# Reshaping a minibinder against a plant PRORP repeat region

The target was the pentacotripeptide-repeat region of a PRORP domain-containing protein from Pentapetalae: MLMHNLEPTPVTYNLLINGLCVYGDLEDAGRLLVSLDDGNINLTKFAYPTLIKAHCAKGDVYRAVGLFLEMVEKGFEVSIRDYSAVINILCKRCRITEAKYFFCMMLSDGISPDQELCEVMLNVFDQGGDFDSAAELLSEMIKFGFHPD

The starting design was a minibinder of 71 residues: MESEFEEAKRQLYRVMREGFEALGFSGTPEAFRRITNETKEYAEKLLREYPDNPEVQDWAKRYLKHFTKLQ

Modelled complex:
Amino acid sequence: MLMHNLEPTPVTYNLLINGLCVYGDLEDAGRLLVSLDDGNINLTKFAYPTLIKAHCAKGDVYRAVGLFLEMVEKGFEVSIRDYSAVINILCKRCRITEAKYFFCMMLSDGISPDQELCEVMLNVFDQGGDFDSAAELLSEMIKFGFHPD
Amino acid sequence: MESEFEEAKRQLYRVMREGFEALGFSGTPEAFRRITNETKEYAEKLLREYPDNPEVQDWAKRYLKHFTKLQ
Repeated sequence: MLMHNLEPTPVTYNLLINGLCVYGDLEDAGRLLVSLDDGNINLTKFAYPTLIKAHCAKGDVYRAVGLFLEMVEKGFEVSIRDYSAVINILCKRCRITEAKYFFCMMLSDGISPDQELCEVMLNVFDQGGDFDSAAELLSEMIKFGFHPD
Repeated sequence: MESEFEEAKRQLYRVMREGFEALGFSGTPEAFRRITNETKEYAEKLLREYPDNPEVQDWAKRYLKHFTKLQ
């Protein structure tokens, strides 16, 4: 499926990429991203979160992580949503060491987790027997005003 | 215009991405640890190379603090 607009906008490209993801054409969505990267960097920065989310939904850990790291290296803004998507799929696939790394990477970059992600990571540390990390995260959650269960 | 801090951070993340590409996104914890150890060594290098840049110092120290806990 190809777009026919003469002057595509970031909104139009995001809709097209999302449509390709819905139809299961993630390789075509990725090829569209590469072609946009050659022509307009502002259009491509909005596509990365959409593609990362789509690959996470399909359980494609390696493509989601690869796109995430590509987005980070390009200097695009990375949000709590982007980190959460990658961390959650890594946890779902039992890739706990990698999930911990991306959580620490998020903290190193000064991006604060929300309560939901903190609860995910508490479970990760607890199930892995990393009680020191779990206790430290609990302390930080109380400091942020979160209410751990 | 890219600052010294932004360039240093981008270079560390390039080490990470290049490591993933070289391993074909291997899922083994051993392969992942090798990649992250390379970024740890790079962060230590940044501390030595930018001793008077407080942004680099603060960021690299936070990175190493969190990374050391992962072991």

The site was mostly helical. The target offered a hydrophobic surface running from Tyr62, Val65, Leu69 and Val72 across to Tyr101, Cys104 and Met105, bordered by the acidic residues Glu73, Asp109 and Glu136. The binder's first helix lay against the stretch around target Leu69 and Glu73, its second met target Tyr101, and its third followed the target from Lys100 to Asp109.

Nothing here was measured: the structures were computed, and every effect on binding was judged from how a structure prediction model rated the interface. Each variant was built on the best design so far, called the working design, and compared with it.

## Tyrosine for Arg17, methionine for His66

The first variant put tyrosine in place of the binder's Arg17 and methionine in place of His66, and it ranked far lower than the start. On helix 1, Arg17 had rested against target Leu69 and Glu70 and formed a salt bridge with Glu73. On helix 3, His66 had covered target Cys104, Leu107 and Ser108.

The variant could not be placed reliably on the target, so its contacts were unknown. Tyrosine lacks the charge for a salt bridge, a plausible cost, but either replacement could have contributed.

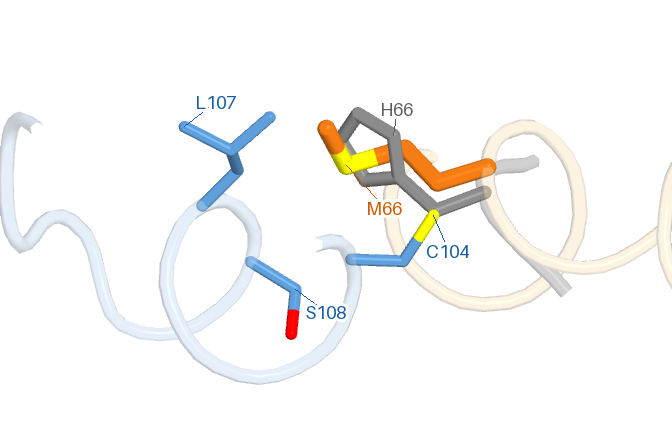
Methionine (orange) in place of binder His66 (gray), with target Cys104, Leu107 and Ser108 (blue). Only one of the repeated predictions is pictured each time, with dashes for its possible hydrogen bonds; the text counts only contacts that most of the models share.

## Lysine for Glu38, phenylalanine for Trp59

With lysine in place of Glu38 and phenylalanine in place of Trp59, the binder was predicted to bind more weakly. Glu38, on helix 2, had made no lasting contact, while Trp59, on helix 3, had hydrogen-bonded to target Asp109 and the backbone of Ser108. A phenyl ring cannot donate such bonds, and the lysine reversed a charge. Without a dependable model of the complex, the two effects could not be separated.

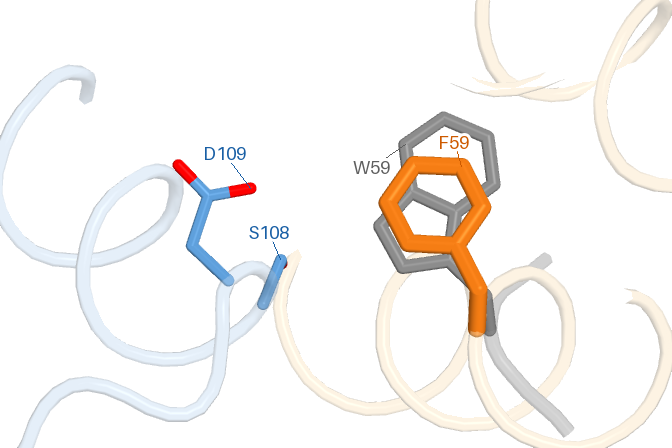
Phenylalanine in place of binder Trp59, with target Ser108 and Asp109.

## Tyrosines for Arg17 and Leu70

Tyrosines in place of both Arg17 and Leu70 came out far behind in the prediction, with no convincing bound arrangement. The binder again gave up the arginine that paired with target Glu73. Its Leu70, on helix 3, had nestled among target Lys100, Tyr101 and Cys104, where a larger ring may also have fitted poorly.

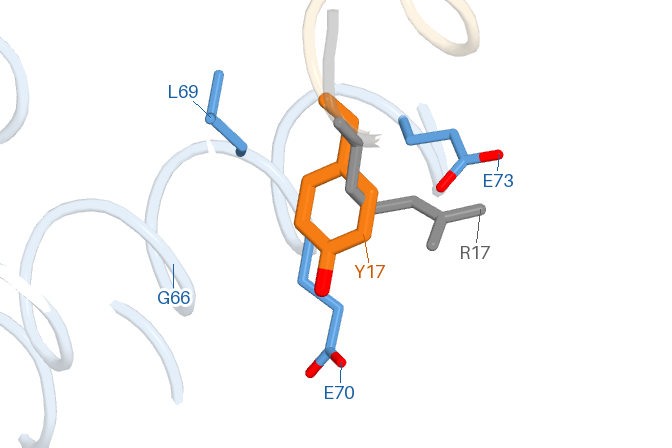
Tyrosine in place of binder Arg17, laid onto the earlier design's pose, with target Gly66, Leu69, Glu70 and Glu73.

## Threonine for Ser3, valine for Thr39

The modelled interface improved with threonine in place of Ser3 and valine in place of Thr39, and this variant became the working design. The contacts did not explain the gain. Binder position 3, in a loop, had no stable partner before or after, and position 39, on helix 2, only grazed target Tyr101 in both forms. Valine exchanges threonine's hydroxyl for a methyl group, but neither replacement could be credited alone.

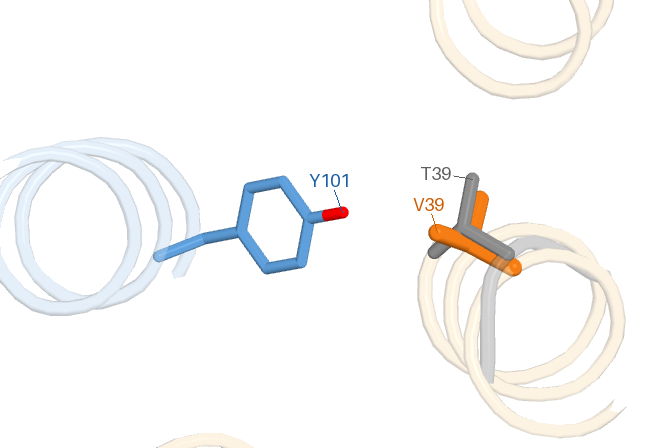
Valine in place of binder Thr39, with target Tyr101.

## Isoleucine for Tyr13, leucine for Arg62

Isoleucine in place of Tyr13, together with leucine in place of Arg62, was predicted to impair binding severely. From helix 1, Tyr13 had spanned target Val72, Glu73 and Met105 and hydrogen-bonded to Asp109. From helix 3, Arg62 had bonded to the backbone of target Ser108. Neither new side chain can form hydrogen bonds, which may have mattered, though the complex was too uncertain to inspect.

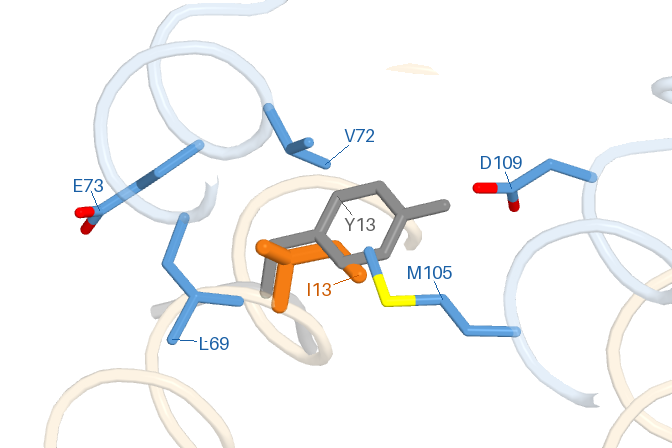
Isoleucine in place of binder Tyr13, with target Leu69, Val72, Glu73, Met105 and Asp109.

## Glutamate for Asp58

Glutamate in place of Asp58 left the ranking about the same. The replacement lengthened a side chain on the binder's third helix while preserving its charge, and neither version engaged the target consistently. It was not kept.

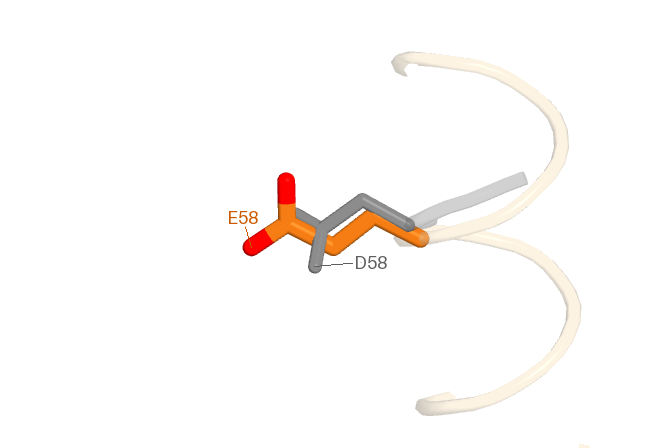
Glutamate in place of binder Asp58, with no target residue near enough to draw.

## Lysine for Glu7, leucine for Phe20

A variant with lysine in place of Glu7 and leucine in place of Phe20, both on helix 1, came out level and was set aside. Position 7 found no regular partner either way. Phe20 had leaned on target Leu69, and the leucine reached Tyr101 and Phe102 as well, suggesting that a branched hydrophobic side chain could stand in for the ring.

Elsewhere, binder Arg62 engaged target Ser108 more fully, binder Tyr63 moved its hydrogen bond from target Tyr101 to Asp109, and binder Arg14 lost its packing against target Glu73.

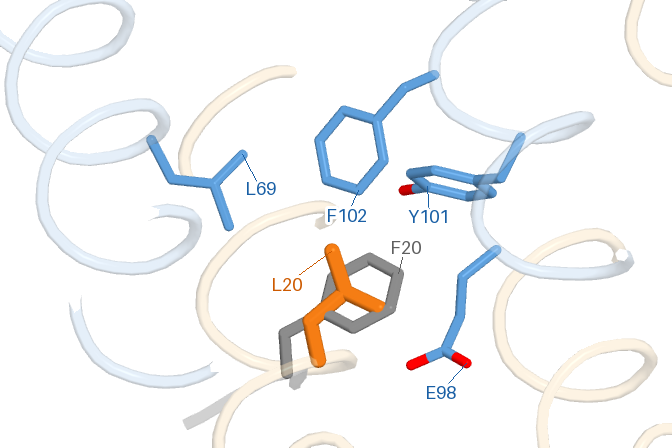
Leucine in place of binder Phe20, with target Leu69, Glu98, Tyr101 and Phe102.

## Tyrosine for Arg14

The modelled interface deteriorated sharply with tyrosine in place of Arg14. This helix 1 arginine had lain against target Glu73 and formed a salt bridge with it, whereas the variant found no clear position on the target. The likely cost was the loss of a positive partner for that acid, although the rigid ring may have added to it.

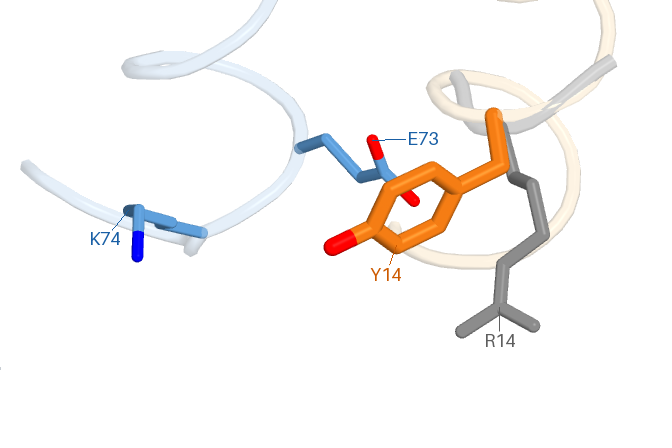
Tyrosine in place of binder Arg14, laid onto the earlier design's pose, with target Glu73 and Lys74.

## Glutamate for Arg17

Glutamate in place of the binder's Arg17 ranked far lower and gave no trustworthy complex. Where arginine had paired with target Glu73 and touched Glu70, a negative side chain would face those same acids and probably be repelled. Together with the tyrosine variants, this pointed to a need for positive charge at position 17.

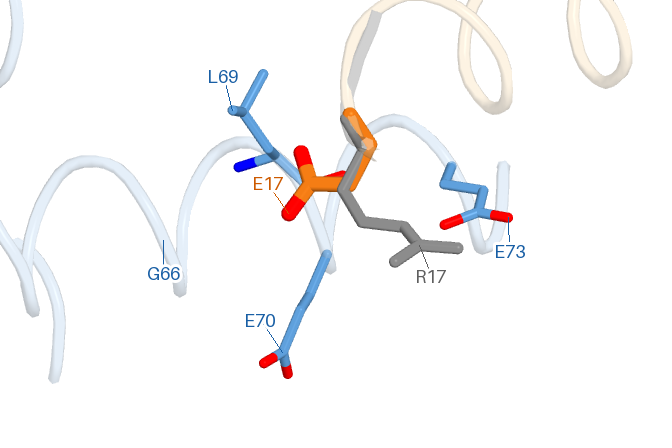
Glutamate in place of binder Arg17, laid onto the earlier design's pose, with target Gly66, Leu69, Glu70 and Glu73.

## Leucine for Tyr63

With leucine in place of Tyr63, the binder was predicted to bind much more weakly. In the working design, this helix 3 tyrosine had pressed against target Ser108 and hydrogen-bonded to Tyr101. The leucine's contacts could not be established, but it has neither the reach nor the hydroxyl of tyrosine, so hydrophobicity alone appeared insufficient here.

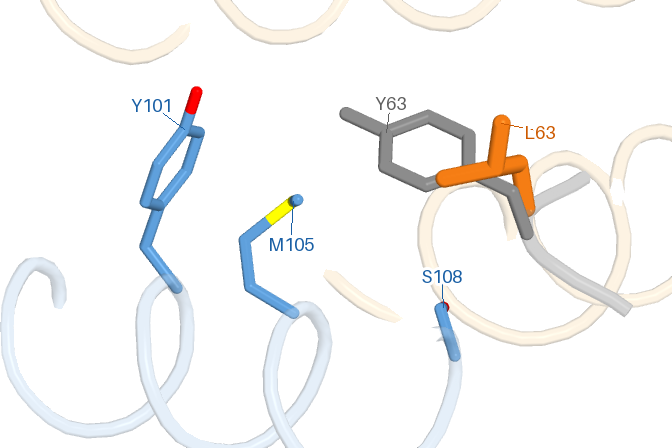
Leucine in place of binder Tyr63, with target Tyr101, Met105 and Ser108.

## Glutamate for Tyr13

Glutamate in place of the binder's Tyr13 fell far behind in the prediction, and its placement was unresolved. The replacement removed the ring that had covered target Val72 and Met105, and would have set a negative charge near Glu73 and Asp109. Since the isoleucine variant also fared badly, the position seemed to favor tyrosine's combination of a broad face and a polar tip.

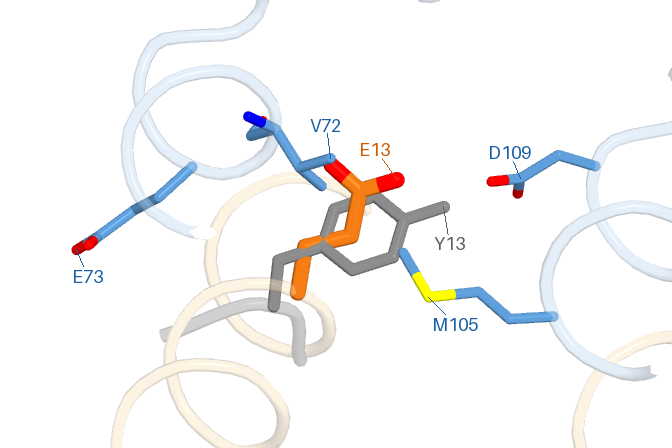
Glutamate in place of binder Tyr13, laid onto the earlier design's pose, with target Val72, Glu73, Met105 and Asp109.

## Glutamine for Met16

Glutamine in place of Met16, on helix 1, was predicted to improve binding and joined the working design. It preserved methionine's packing against target Leu69, Tyr101 and Met105 and added a hydrogen bond to Tyr101. Meanwhile, binder Tyr63 gave up its own bond to that tyrosine, and binder Phe20 gained contact with target Phe102.

Glutamine is about as long as methionine but ends in an amide, so it probably filled the same space while giving the target tyrosine a polar partner.

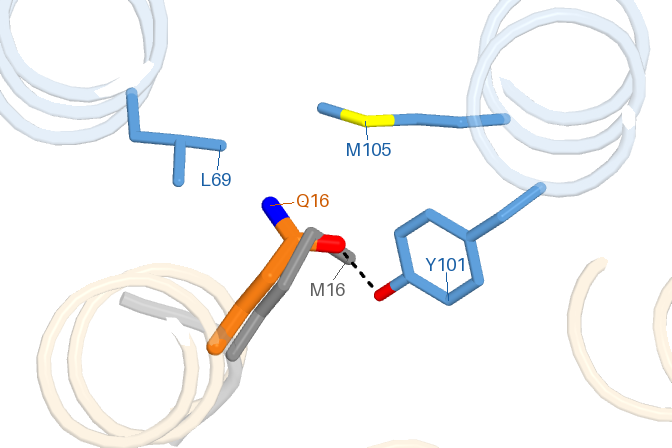
Glutamine in place of binder Met16, with target Leu69, Tyr101 and Met105.

## Methionine for Phe32

Methionine in place of Phe32 ranked far higher and was carried forward. Both side chains reached from helix 2 to target Thr97, Glu98 and Tyr101, so the local partners did not account for the gain.

The differences lay elsewhere. Binder Tyr13 settled against target Asp109, binder Phe20 reached target Val65, and the backbone of binder Phe25 hydrogen-bonded to target Arg95, although binder Arg17 lost its packing against target Glu73. A slim, flexible side chain may have let the whole binder seat better than the ring had allowed.

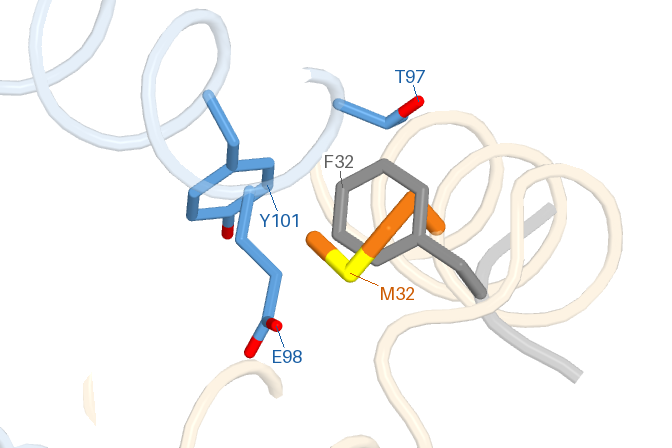
Methionine in place of binder Phe32, with target Thr97, Glu98 and Tyr101.

## Threonine for Ser26, phenylalanine for Trp59

Predicted binding hardly changed with threonine in place of Ser26 and phenylalanine in place of Trp59, and neither was retained. Binder loop position 26 held target Arg95 through its backbone, a bond that threonine preserved. At position 59, the hydrogen bond to target Asp109 dwindled to a glancing contact.

That bond therefore looked dispensable in this design. The earlier setback involving phenylalanine here may have reflected the accompanying Lys38 or the different parent design.

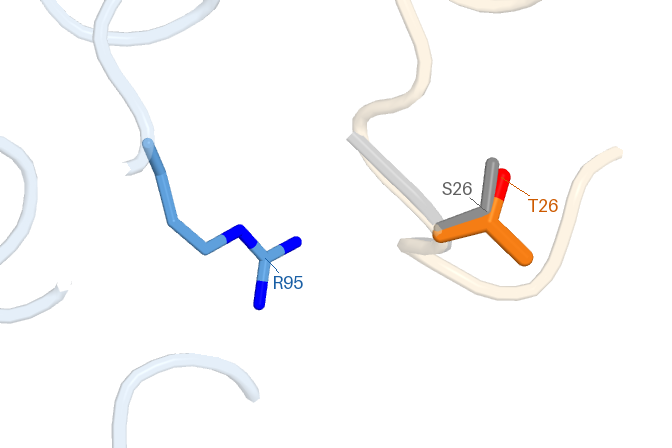
Threonine in place of binder Ser26, with target Arg95.

## Asparagine for Gly27, valine for Ile35

Asparagine in place of Gly27 and valine in place of Ile35 ranked alongside the working design, which stayed as it was. The loop glycine had skimmed target Arg95, Thr97 and Glu98, and asparagine merely brushed Arg95 and Glu98. On helix 2, valine maintained isoleucine's contact with target Tyr101.

Binder Arg17 regained packing against target Glu73, while binder Phe20 and Phe25 lost touch with target Val65, and Phe25 with target Gly66 too.

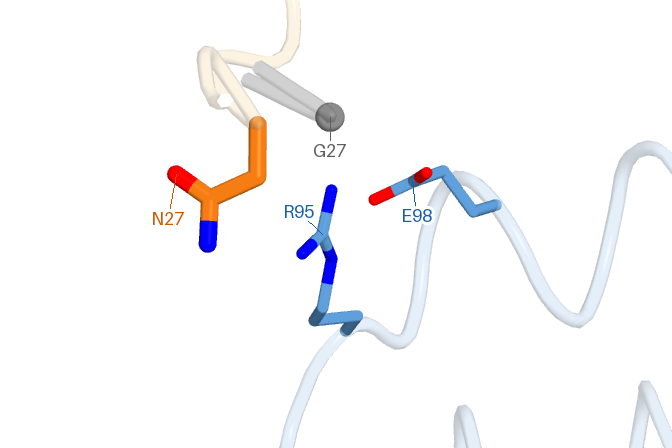
Asparagine in place of binder Gly27, with target Arg95 and Glu98.

## Glutamate for Arg10

With glutamate in place of Arg10, the modelled interface deteriorated greatly, leaving no well-defined complex. The helix 1 arginine had made only marginal contact with target Glu73, so lost packing was a poor explanation. Charges act beyond touching distance, however, and turning a positive residue negative near that acid could have replaced attraction with repulsion.

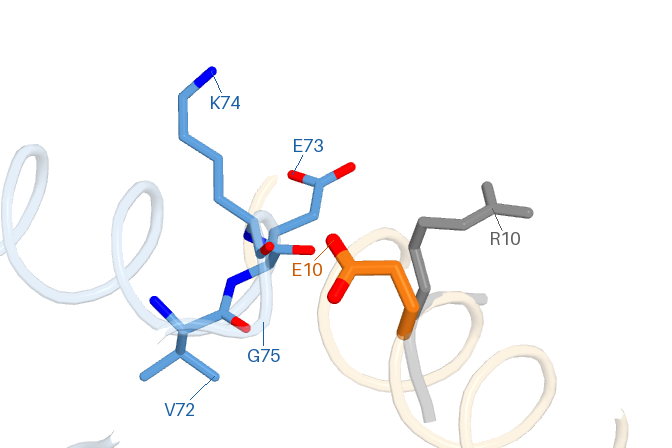
Glutamate in place of binder Arg10, laid onto the earlier design's pose, with target Val72, Glu73, Lys74 and Gly75.

## Arginine for His66

Arginine in place of the binder's His66 came out even in the prediction and was not adopted. It kept histidine's contact with target Leu107, let go of Cys104 and Ser108, and formed salt bridges with Glu136 and Glu140. Binder Arg62 also lost the hydrogen bond from its backbone to target Ser108. The new charge pairs may have roughly repaid those losses.

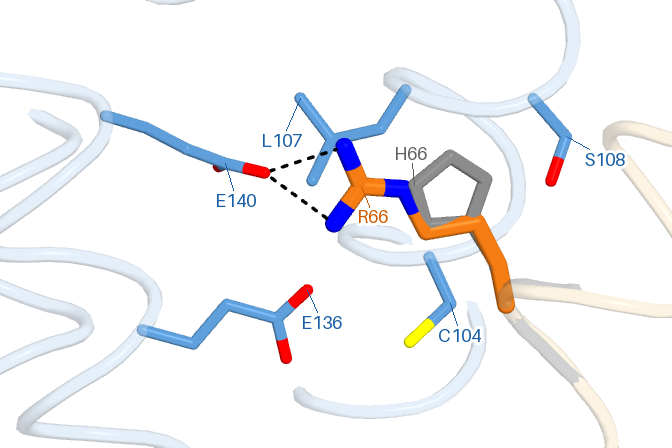
Arginine in place of binder His66, with target Cys104, Leu107, Ser108, Glu136 and Glu140.

## Methionine for Phe67

Methionine in place of Phe67 was predicted to bind about as tightly, and phenylalanine stayed. The ring on helix 3 had touched target Tyr101, Cys104 and Met105, whereas methionine met only Tyr101. Hydrophobic cover for that tyrosine may have been all the position needed to supply.

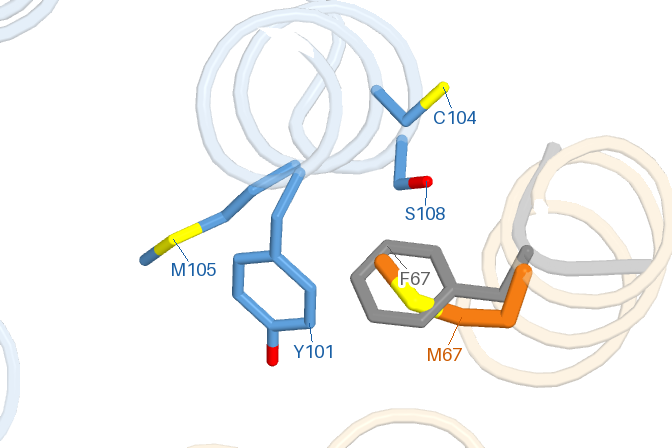
Methionine in place of binder Phe67, with target Tyr101, Cys104, Met105 and Ser108.

## Lysine for Arg10

Lysine in place of the binder's Arg10 made no appreciable difference to the ranking and was not carried forward. Like arginine, it sat at the fringe of target Glu73. Set beside the glutamate variant, this suggested that charge mattered more here than the exact shape of the side chain.

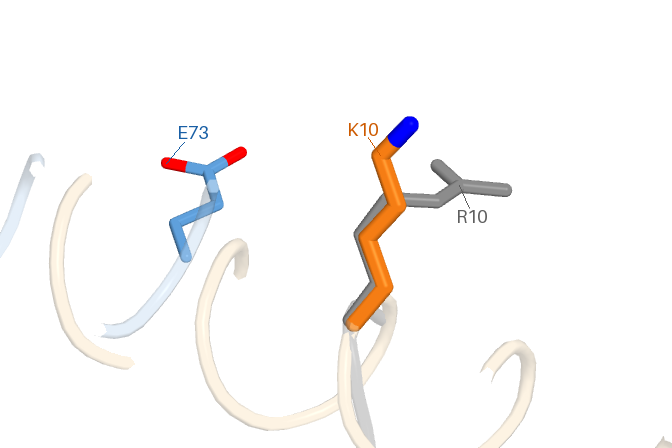
Lysine in place of binder Arg10, with target Glu73.

## The final design and what the target favored

The best design came from the variant that introduced Met32, and it ranked far higher than the start. It carried threonine in place of Ser3, glutamine in place of Met16, methionine in place of Phe32 and valine in place of Thr39.

Its sequence was: METEFEEAKRQLYRVQREGFEALGFSGTPEAMRRITNEVKEYAEKLLREYPDNPEVQDWAKRYLKHFTKLQ

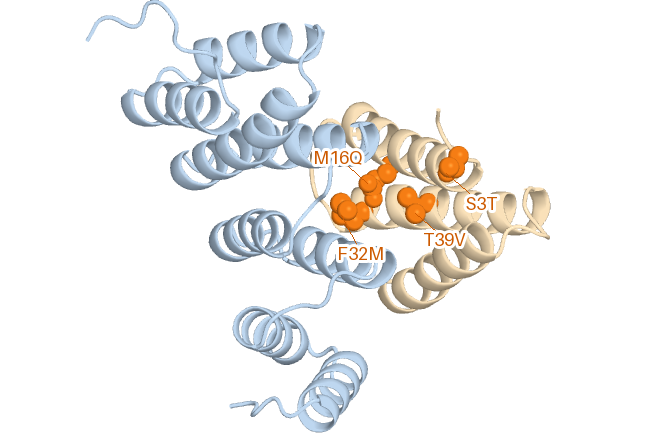
The final complex, with the target in pale blue, the binder in pale orange and the side chains that differ from the start as orange spheres.

The predictions favored a positive face on helix 1 toward target Glu73, with arginines at binder positions 14 and 17 and either arginine or lysine at 10. They also favored tyrosines at 13 and 63, both of which combined packing with a hydrogen bond to target Asp109 in the final model. Around target Tyr101, the preferred side chains were flexible: glutamine at 16, which could both pack and hydrogen-bond, and methionine at 32.

Binder Phe20, Phe25, Ile35, Phe67 and Leu70 supplied further hydrophobic cover, while binder Arg62 held target Ser108 and binder Lys69 paired with target Glu136. There was some latitude, since variants with leucine at 20, valine at 35, arginine at 66 or methionine at 67 held their rank.

The predictions argued against acidic side chains at binder positions 10, 13 and 17, against trading the arginines at 14 and 17 for tyrosine, and against a plain aliphatic side chain at 63 and probably at 13.